# Nanobody substitutions at the surface of a nucleotidyl transferase domain protein

The target was a polymerase nucleotidyl transferase domain-containing protein from Pseudomonadota, and the binder was a 122-residue nanobody.

Target sequence: MSSDSDRPALHLPARYLAIVKDILRRYLPHAEVWAYGSRVNGDHYDASDLDLVVRQPDDLTRRQPDLDEIAAAFSDSDLPILVQIVDWARIPDAFREEIEAGYMVLQRVDSSTLSPPASSTPTSAPCRSSGR

Starting design: QWQLVESGGGLVQAGGSLRLSCTASGFSVRSYNMGWYRQTAGNEREWVAAIISRDFPYYADSVKGRFTISRDNAKNTVYLQMNSLKPEDTAVYYCAANRVWIGGEISSSTYWGQGTPVTVSS

A model of the two together, with the target as the first chain:
């Protein structure tokens, strides 16, 4: 995570963002999703692609299964822009570094769905790095 | 109708080179993850190279340093430059387009060309 810079804002009209978030929650409810690329770094046009990366924060090496249904959902939606999706576990490190240089979190995983809270084991404190 | 058409395959001696082309119609190659796969008889299609998102090329380990993928948006065409060819590169090469990238795995939403055969003789 970029530690010392302000995160860029996502440049996407609110009505499109609502459609995107609804689709992400329905099809990838257990994944963390970041936006990156031109709509985050300020180089976008109105018709620019929306670039998304899907992450498994409890294990960043775990592949996201079956993205076909969400791809179809974006294609069938009212969005007038194209949405591209990459799996964090399946891209090269150089690409991950590029994404980490400028991103916006669109969806976080509810921490109650990752692992049981460690009420008696201080080393497994919440919000930390079991795959996040 | 969406279509991908590969060309440039053929017979070449080991150590030689070929350039494959893949021209799209019905959609813009700029807007898709573009890739090359290859297949030998009795085996699944194997990922070779891709350009993901805007311009991030990367390659399977078996072809790194020998193959280069590139995209010409004005011609709506993707290329695979294959250098230092080996007999194990013999396969039918397929161009692929999709809007989701799941590594070398094949998504059911992938558009495919018909394939172009490459034979590398020893």
């Amino acid at each position: 995570m970029s530690s010392d810079s302000d995160r860029p804002a996502l440049h996407l009209p609110a009505r499109y963002l609502a459609i995107v978030k609804d689709i992400l929650r329905r099809y990838l409810p257990h994944a963390e999703v970041w936006a990156y690329g031109s709509r985050v770094n300020g180089d976008h046009y109105d018709a620019s692609d929306l670039d998304l990366v899907v992450r498994q924060p409890d294990d960043l090496t775990r592949r996201q299964p079956d993205l076909d249904e969400i791809a179809a959902a974006f294609s069938d939606s009212d969005l007038p822009i194209l949405v591209q999706i990459v799996d964090w576990a399946r891209i090269p490190d150089a690409f991950r570094e590029e994404i980490e240089a400028g991103y916006m979190v669109l969806q976080r995983v509810d921490s109650s769905t990752l692992s049981p809270p460690a009420s008696s084991t201080p080393t497994s404190a919440p919000c930390r790095s079991s795959g996040r | 109708q969406w279509q991908l058409v590969e060309s440039g395959g053929g017979l070449v001696q080991a150590g030689g080179s070929l350039r494959l082309s893949c021209t799209a119609s019905g959609f813009s190659v700029r807007s898709y993850n573009m890739g090359w796969y290859r297949q030998t008889a009795g085996n699944e299609r194997e990922w070779v190279a891709a350009i993901i998102s805007r311009d991030f090329p990367y390659y399977a380990d078996s072809v790194k340093g020998r193959f280069t993928i590139s995209r010409d948006n004005a011609k709506n065409t993707v290329y695979l430059q294959m250098n230092s060819l080996k007999p194990e590169d013999t396969a039918v090469y397929y161009c692929a387009a999709n809007r989701v990238w799941i590594g070398g795995e094949i998504s059911s939403s992938t558009y495919w060309g018909q394939g172009t055969p490459v034979t590398v003789s020893s």

All structures and binding outcomes described here were predicted by computation, not measured. Numbering runs sequentially along each chain rather than by an antibody scheme, and residues belong to the binder unless assigned to the target.

The starting design bound in the model through CDR2 and CDR3. In CDR3, R99 and W101 formed backbone hydrogen bonds with the target strand carrying I85 and D87, and rested against target L82 and V86, respectively. V100 and I102 met target L67, E105 formed salt bridges with target R63 and R90, and S107, S108 and S109 hydrogen-bonded to target D68. In CDR2, I52, S53 and F56 gathered around target F95, while Y58 lay against target I91 and P92. Each design was compared with its parent, the best design up to that point.

1. G103→D ranked worse than the starting design. Glycine had only grazed target R90, and the variant could not be placed reliably on the target. Although aspartate can pair with arginine, the loop may have needed the small size or backbone freedom of glycine.

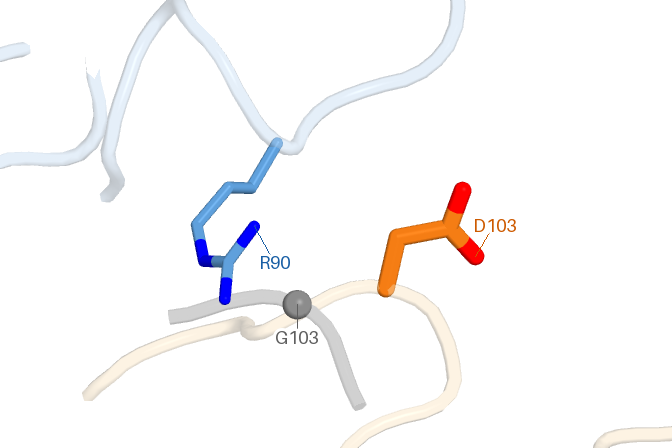
G103→D beside target R90, with the old residue in gray, the new one in orange and target residues in blue. Dashes in these pictures mark polar contacts in a single prediction; a bond that most other predictions lack is treated as absent in the text.

2. F56→V + V100→A was predicted to be deleterious. In the parent, F56 lay against target F95 and V100 against target L67 and A71, but no dependable complex emerged for the variant. Both substitutions removed nonpolar surface, and either could have been responsible.

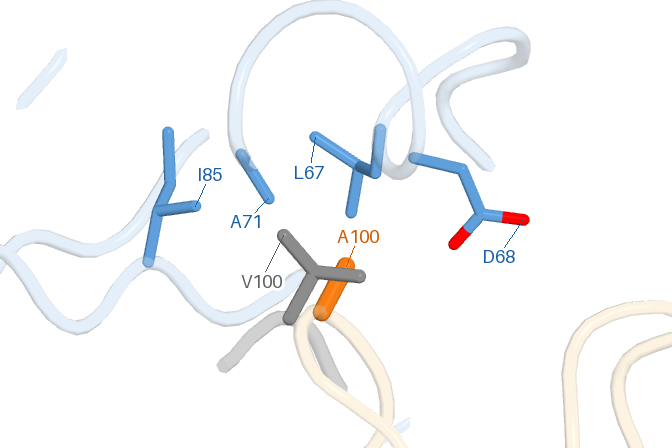
V100→A with target L67, D68, A71 and I85.

3. With I52→L, the modelled interface improved, and this design became the parent. Leucine kept the contact with target F95, while S31 reached target L82, S53 hydrogen-bonded to target Y36 and R54 formed a salt bridge with target E98. Moving the side-chain branch away from the backbone may have let CDR2 settle more favorably.

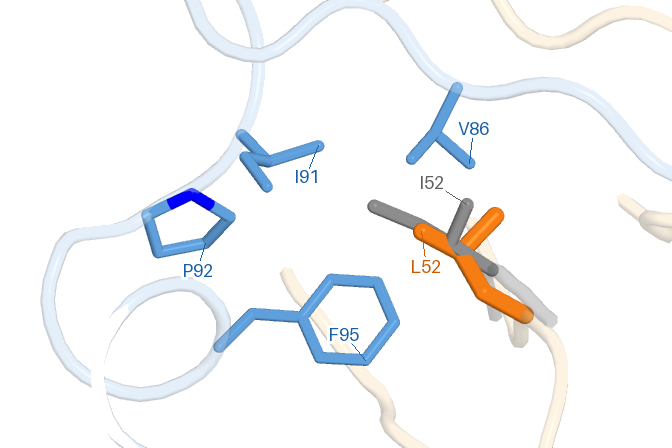
I52→L with target V86, I91, P92 and F95.

4. S107→H was predicted to be neutral and was not retained. Histidine leaned against target D68 instead of hydrogen-bonding to it, and the salt bridge from R54 to target E98 disappeared. Neither polar contact appeared essential.

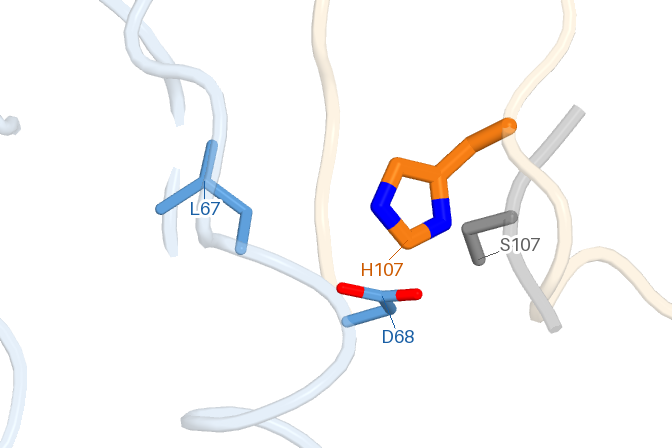
S107→H near target L67 and D68.

5. Y58→E ranked about level with the parent, which was kept. Glutamate still touched target P92 but lacked the tyrosine's hydrogen bond to the backbone of target R90. W101 gained packing against that arginine, perhaps in compensation, while S31 parted from target L82.

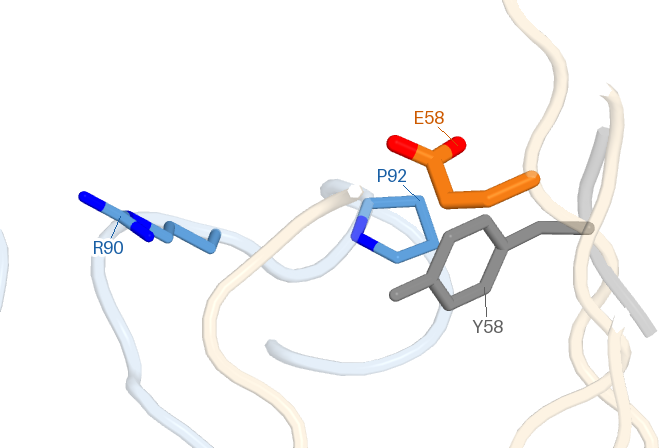
Y58→E beside target R90 and P92.

6. S53→F was inferior by the score. Serine had hydrogen-bonded to target Y36, and the variant had no trustworthy placement. Phenylalanine removed the hydroxyl and added a rigid ring, so crowding was a plausible cause, though there was no reliable structure to show it.

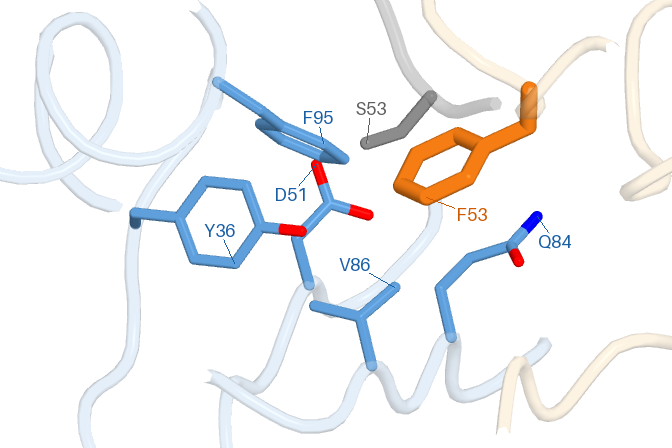
S53→F among target Y36, D51, Q84, V86 and F95.

7. N33→I, in CDR1, ranked far better and was carried forward alongside L52. Asparagine had made only glancing contact with target Q84 and I85, and isoleucine extended this lightly to target V86. Packing was lost between S31 and target L82 and between V100 and target I85, so the contacts did not explain the size of the gain. A nonpolar side chain may have been easier to bury beside the strand than an amide lacking hydrogen-bond partners.

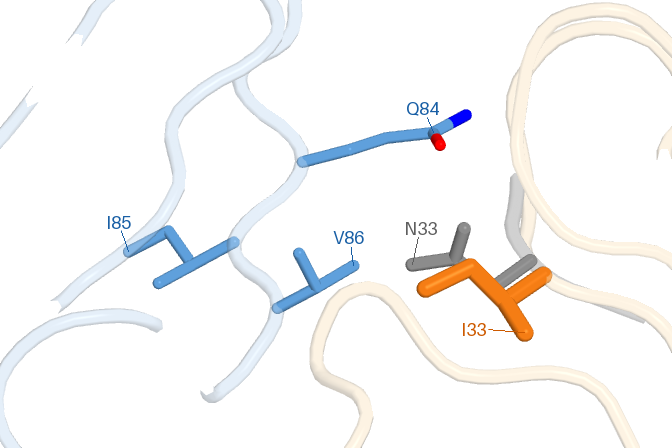
N33→I alongside target Q84, I85 and V86.

8. With L52→P, the modelled interface deteriorated sharply. Proline still touched target F95, but hydrogen bonds were lost between S53 and target Y36 and between the backbones of W101 and target D87. V100 also exchanged target L67 for target A71. Proline restricts the backbone and lacks an amide hydrogen, so a distortion of CDR2 may have spread across the interface.

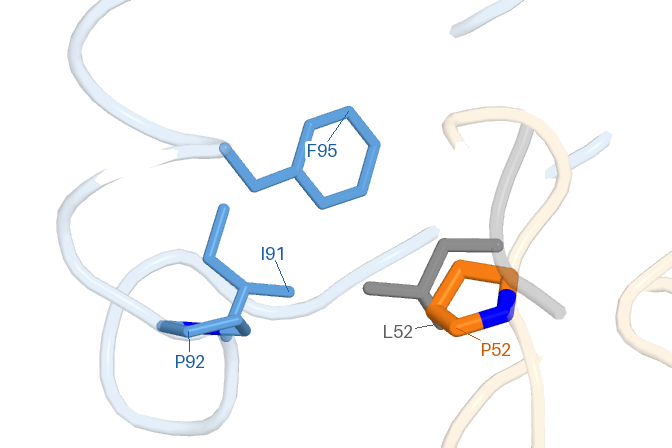
L52→P with target I91, P92 and F95.

9. S53→R + S107→T was predicted to destabilize the complex greatly. Arginine replaced the hydrogen bond to target Y36 with packing against target Y36, D51 and F95 and salt bridges to target D49 and D51. Threonine preserved the hydrogen bond to target D68, and R99 gained one to target S75. These apparently favorable contacts did not account for the decline. Confining a long, charged side chain at position 53 may have been costly, but the substitutions were not tested separately.

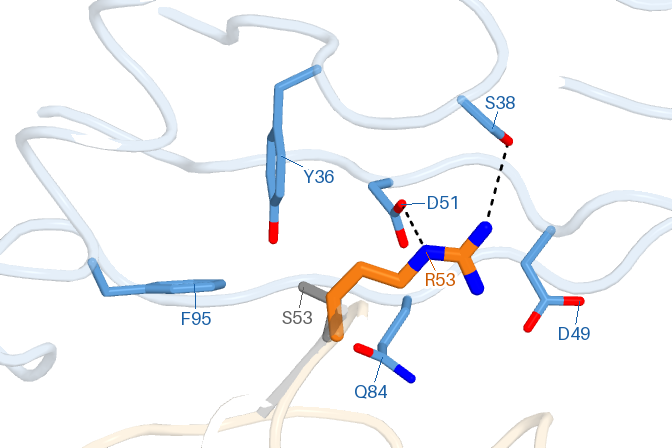
S53→R among target Y36, S38, D49, D51, Q84 and F95.

10. S53→T + S109→E left the ranking essentially unchanged, and the parent stood. Threonine kept the hydrogen bond to target Y36 and added packing there and against target D51 and Q84. Glutamate gave up the serine's hydrogen bond to target D68, and S31 lost its backbone bond to target Q84. Either both substitutions were tolerated or their effects cancelled.

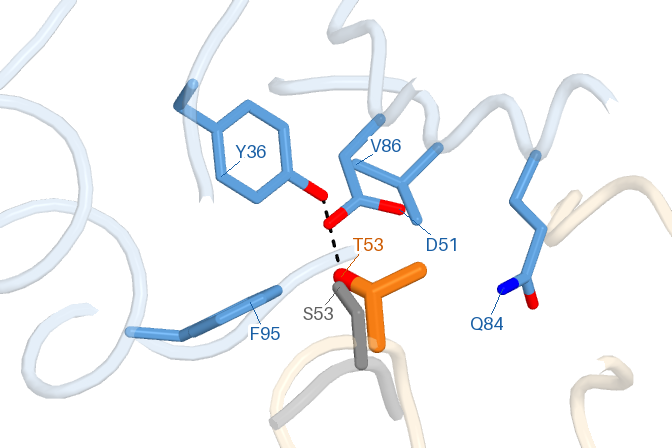
S53→T with target Y36, D51, Q84, V86 and F95.

11. R54→S + R99→I ranked far worse, and the variant could not be positioned with confidence. R54 had formed a salt bridge with target E98, while R99 had rested on target L82 and paired with the backbone of target I85. Losing the bridge may have mattered, as may branching close to the paired backbone at position 99.

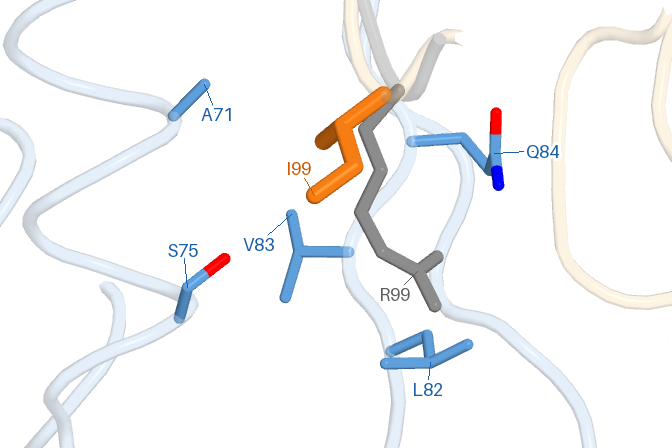
R99→I with target A71, S75, L82, V83 and Q84.

12. S31→H + F56→K was markedly inferior by the score. Histidine added a hydrogen bond to target D49 and contact with target L82. Lysine formed a salt bridge with target E98 but abandoned the target P92, A94 and F95 surface that phenylalanine had covered. The binder shifted, losing hydrogen bonds from S53 to target Y36 and from W101 to target R90. The new polar contacts probably could not replace the ring, although histidine may also have contributed to the decline.

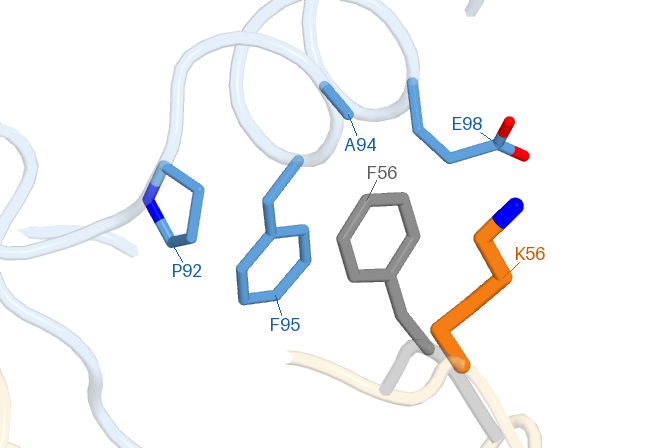
F56→K facing target P92, A94, F95 and E98.

13. F56→A was predicted to be strongly deleterious. Alanine made no lasting contact where the ring had spanned target P92, A94, F95 and E98. Farther away, R99 left target L82 and W101 lost its backbone bond to target D87. This single substitution suggested that the ring both covered the start of the target helix and helped hold the binder in register.

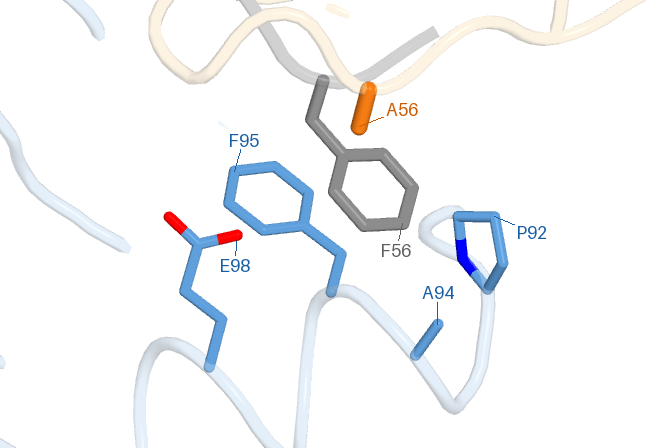
F56→A facing target P92, A94, F95 and E98.

14. V100→T made no appreciable difference to the ranking and was not adopted. Threonine, which closely resembles valine in shape, maintained the packing against target L67, and S31 gained a hydrogen bond to target D49. The site apparently tolerated a hydroxyl when the branched shape was preserved.

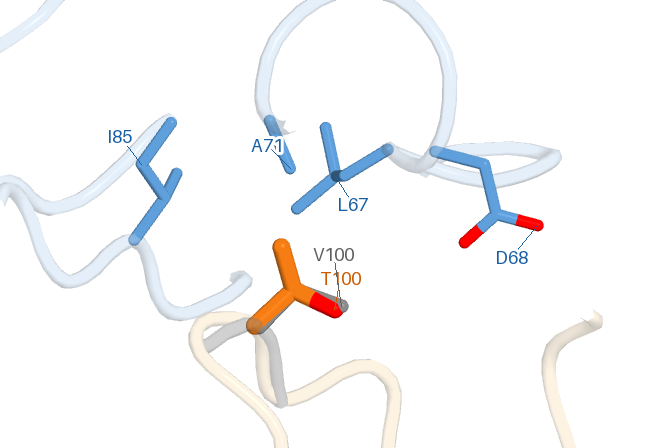
V100→T with target L67, D68, A71 and I85.

15. S53→G + R99→L was superior by the score and became the parent. Glycine gave up the hydrogen bond to target Y36 and only brushed target F95. Leucine kept both the backbone pairing with target I85 and the contact with target L82, a nonpolar partner that may suit it better than it suits arginine. Y32 now reached target L82 and L52 reached target I91, while F56, E105 and S109 lost their respective contacts with target E98, R90 and D68. Nonpolar packing appeared to outweigh the losses, but neither substitution could be credited alone.

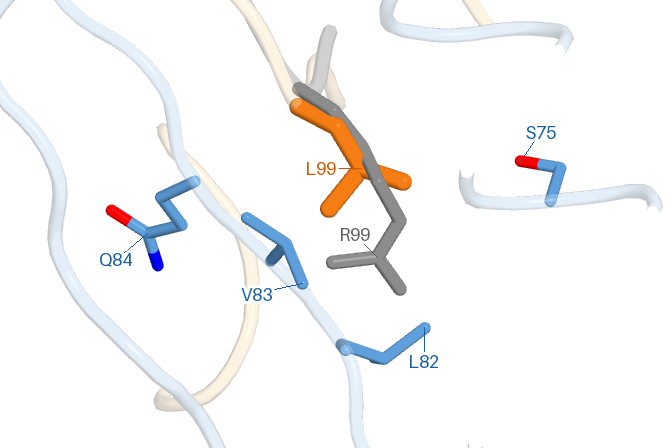
R99→L with target S75, L82, V83 and Q84.

16. V100→G made the modelled interface deteriorate severely. Glycine lost the packing against target L67 and scarcely reached target I85. The adjacent L99 lost its backbone bond to target I85, and L52 slipped from target I91 to target P92. New polar contacts from R30 and E105 did not compensate, suggesting that valine both filled space and steadied the paired backbone.

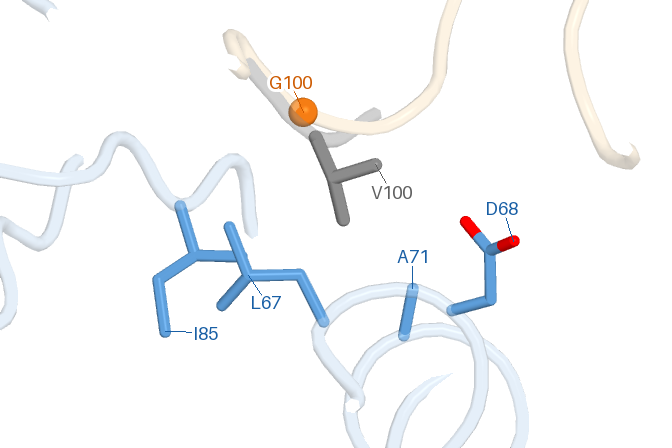
V100→G near target L67, D68, A71 and I85.

17. V100→T, now made in the parent carrying G53 and L99, was again predicted to be neutral, and valine was kept. Threonine stayed against target L67, supporting the importance of shape here. R30 met target Y45, I102 met target D66 and E105 regained its salt bridge with target R90, all without evident benefit.

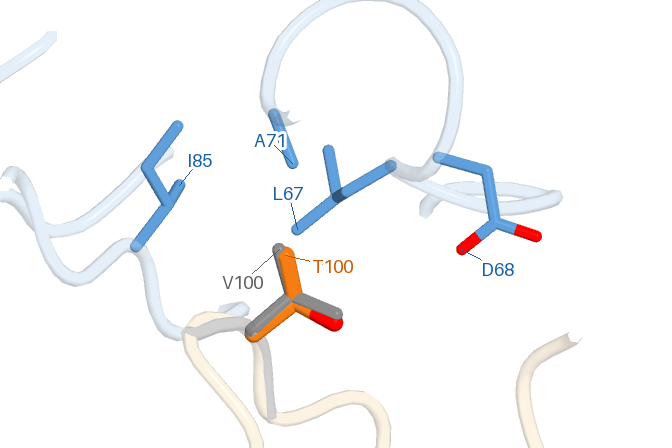
V100→T near target L67, D68, A71 and I85.

18. W101→V + S108→I ranked far below the parent and yielded no reliable binding geometry. W101 had paired with the backbone of target I85 and D87, covered target V86 and hydrogen-bonded to the backbone of target R90, whereas S108 had merely skimmed target D68. Loss of the large indole was the likelier cause, although this design did not isolate it.

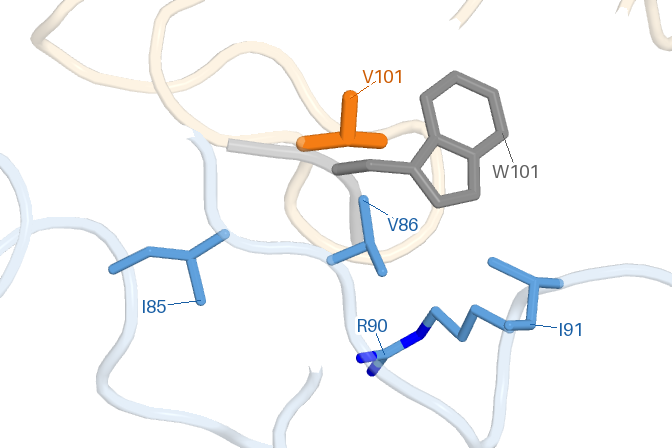
W101→V, with the variant laid onto the parent's pose, beside target I85, V86, R90 and I91.

The best design overall was design 15, which carried N33→I + I52→L + S53→G + R99→L. It ranked far better than the starting design, and its interface was predicted with confidence.

Final design: QWQLVESGGGLVQAGGSLRLSCTASGFSVRSYIMGWYRQTAGNEREWVAAILGRDFPYYADSVKGRFTISRDNAKNTVYLQMNSLKPEDTAVYYCAANLVWIGGEISSSTYWGQGTPVTVSS

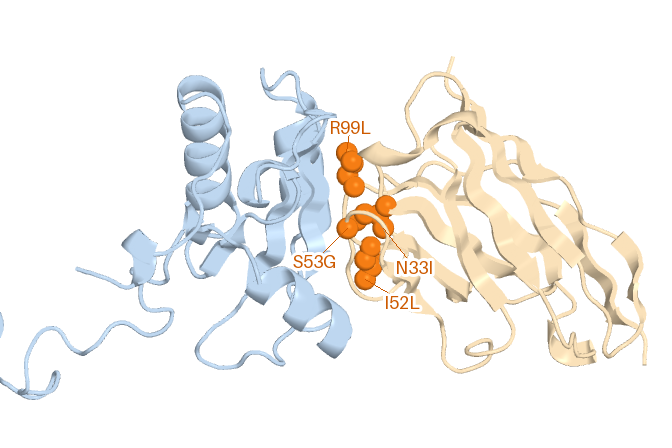
The whole final complex, with the target in pale blue, the binder in pale orange and side chains that differ from the start as orange spheres.

The predictions favored a binder that paired its CDR3 backbone with the target strand at I85 and D87 and surrounded that pairing with nonpolar side chains. These were leucine at 99 against target L82, valine or the similarly shaped threonine at 100 against target L67, tryptophan at 101 over target V86, and isoleucine rather than asparagine at 33. In CDR2, they favored leucine at 52 and phenylalanine at 56 around target F95, with a small residue at 53. Individual hydrogen bonds from positions 58, 107 and 109 appeared more dispensable.

The predictions disfavored proline at 52, bulky residues at 53, removal of the ring at 56, glycine at 100 and aspartate at 103. Isoleucine at 99 and valine at 101 were also suspect, although each was seen only alongside another substitution. Added salt bridges did not rescue designs that placed a long side chain at 53 or gave up the central nonpolar packing.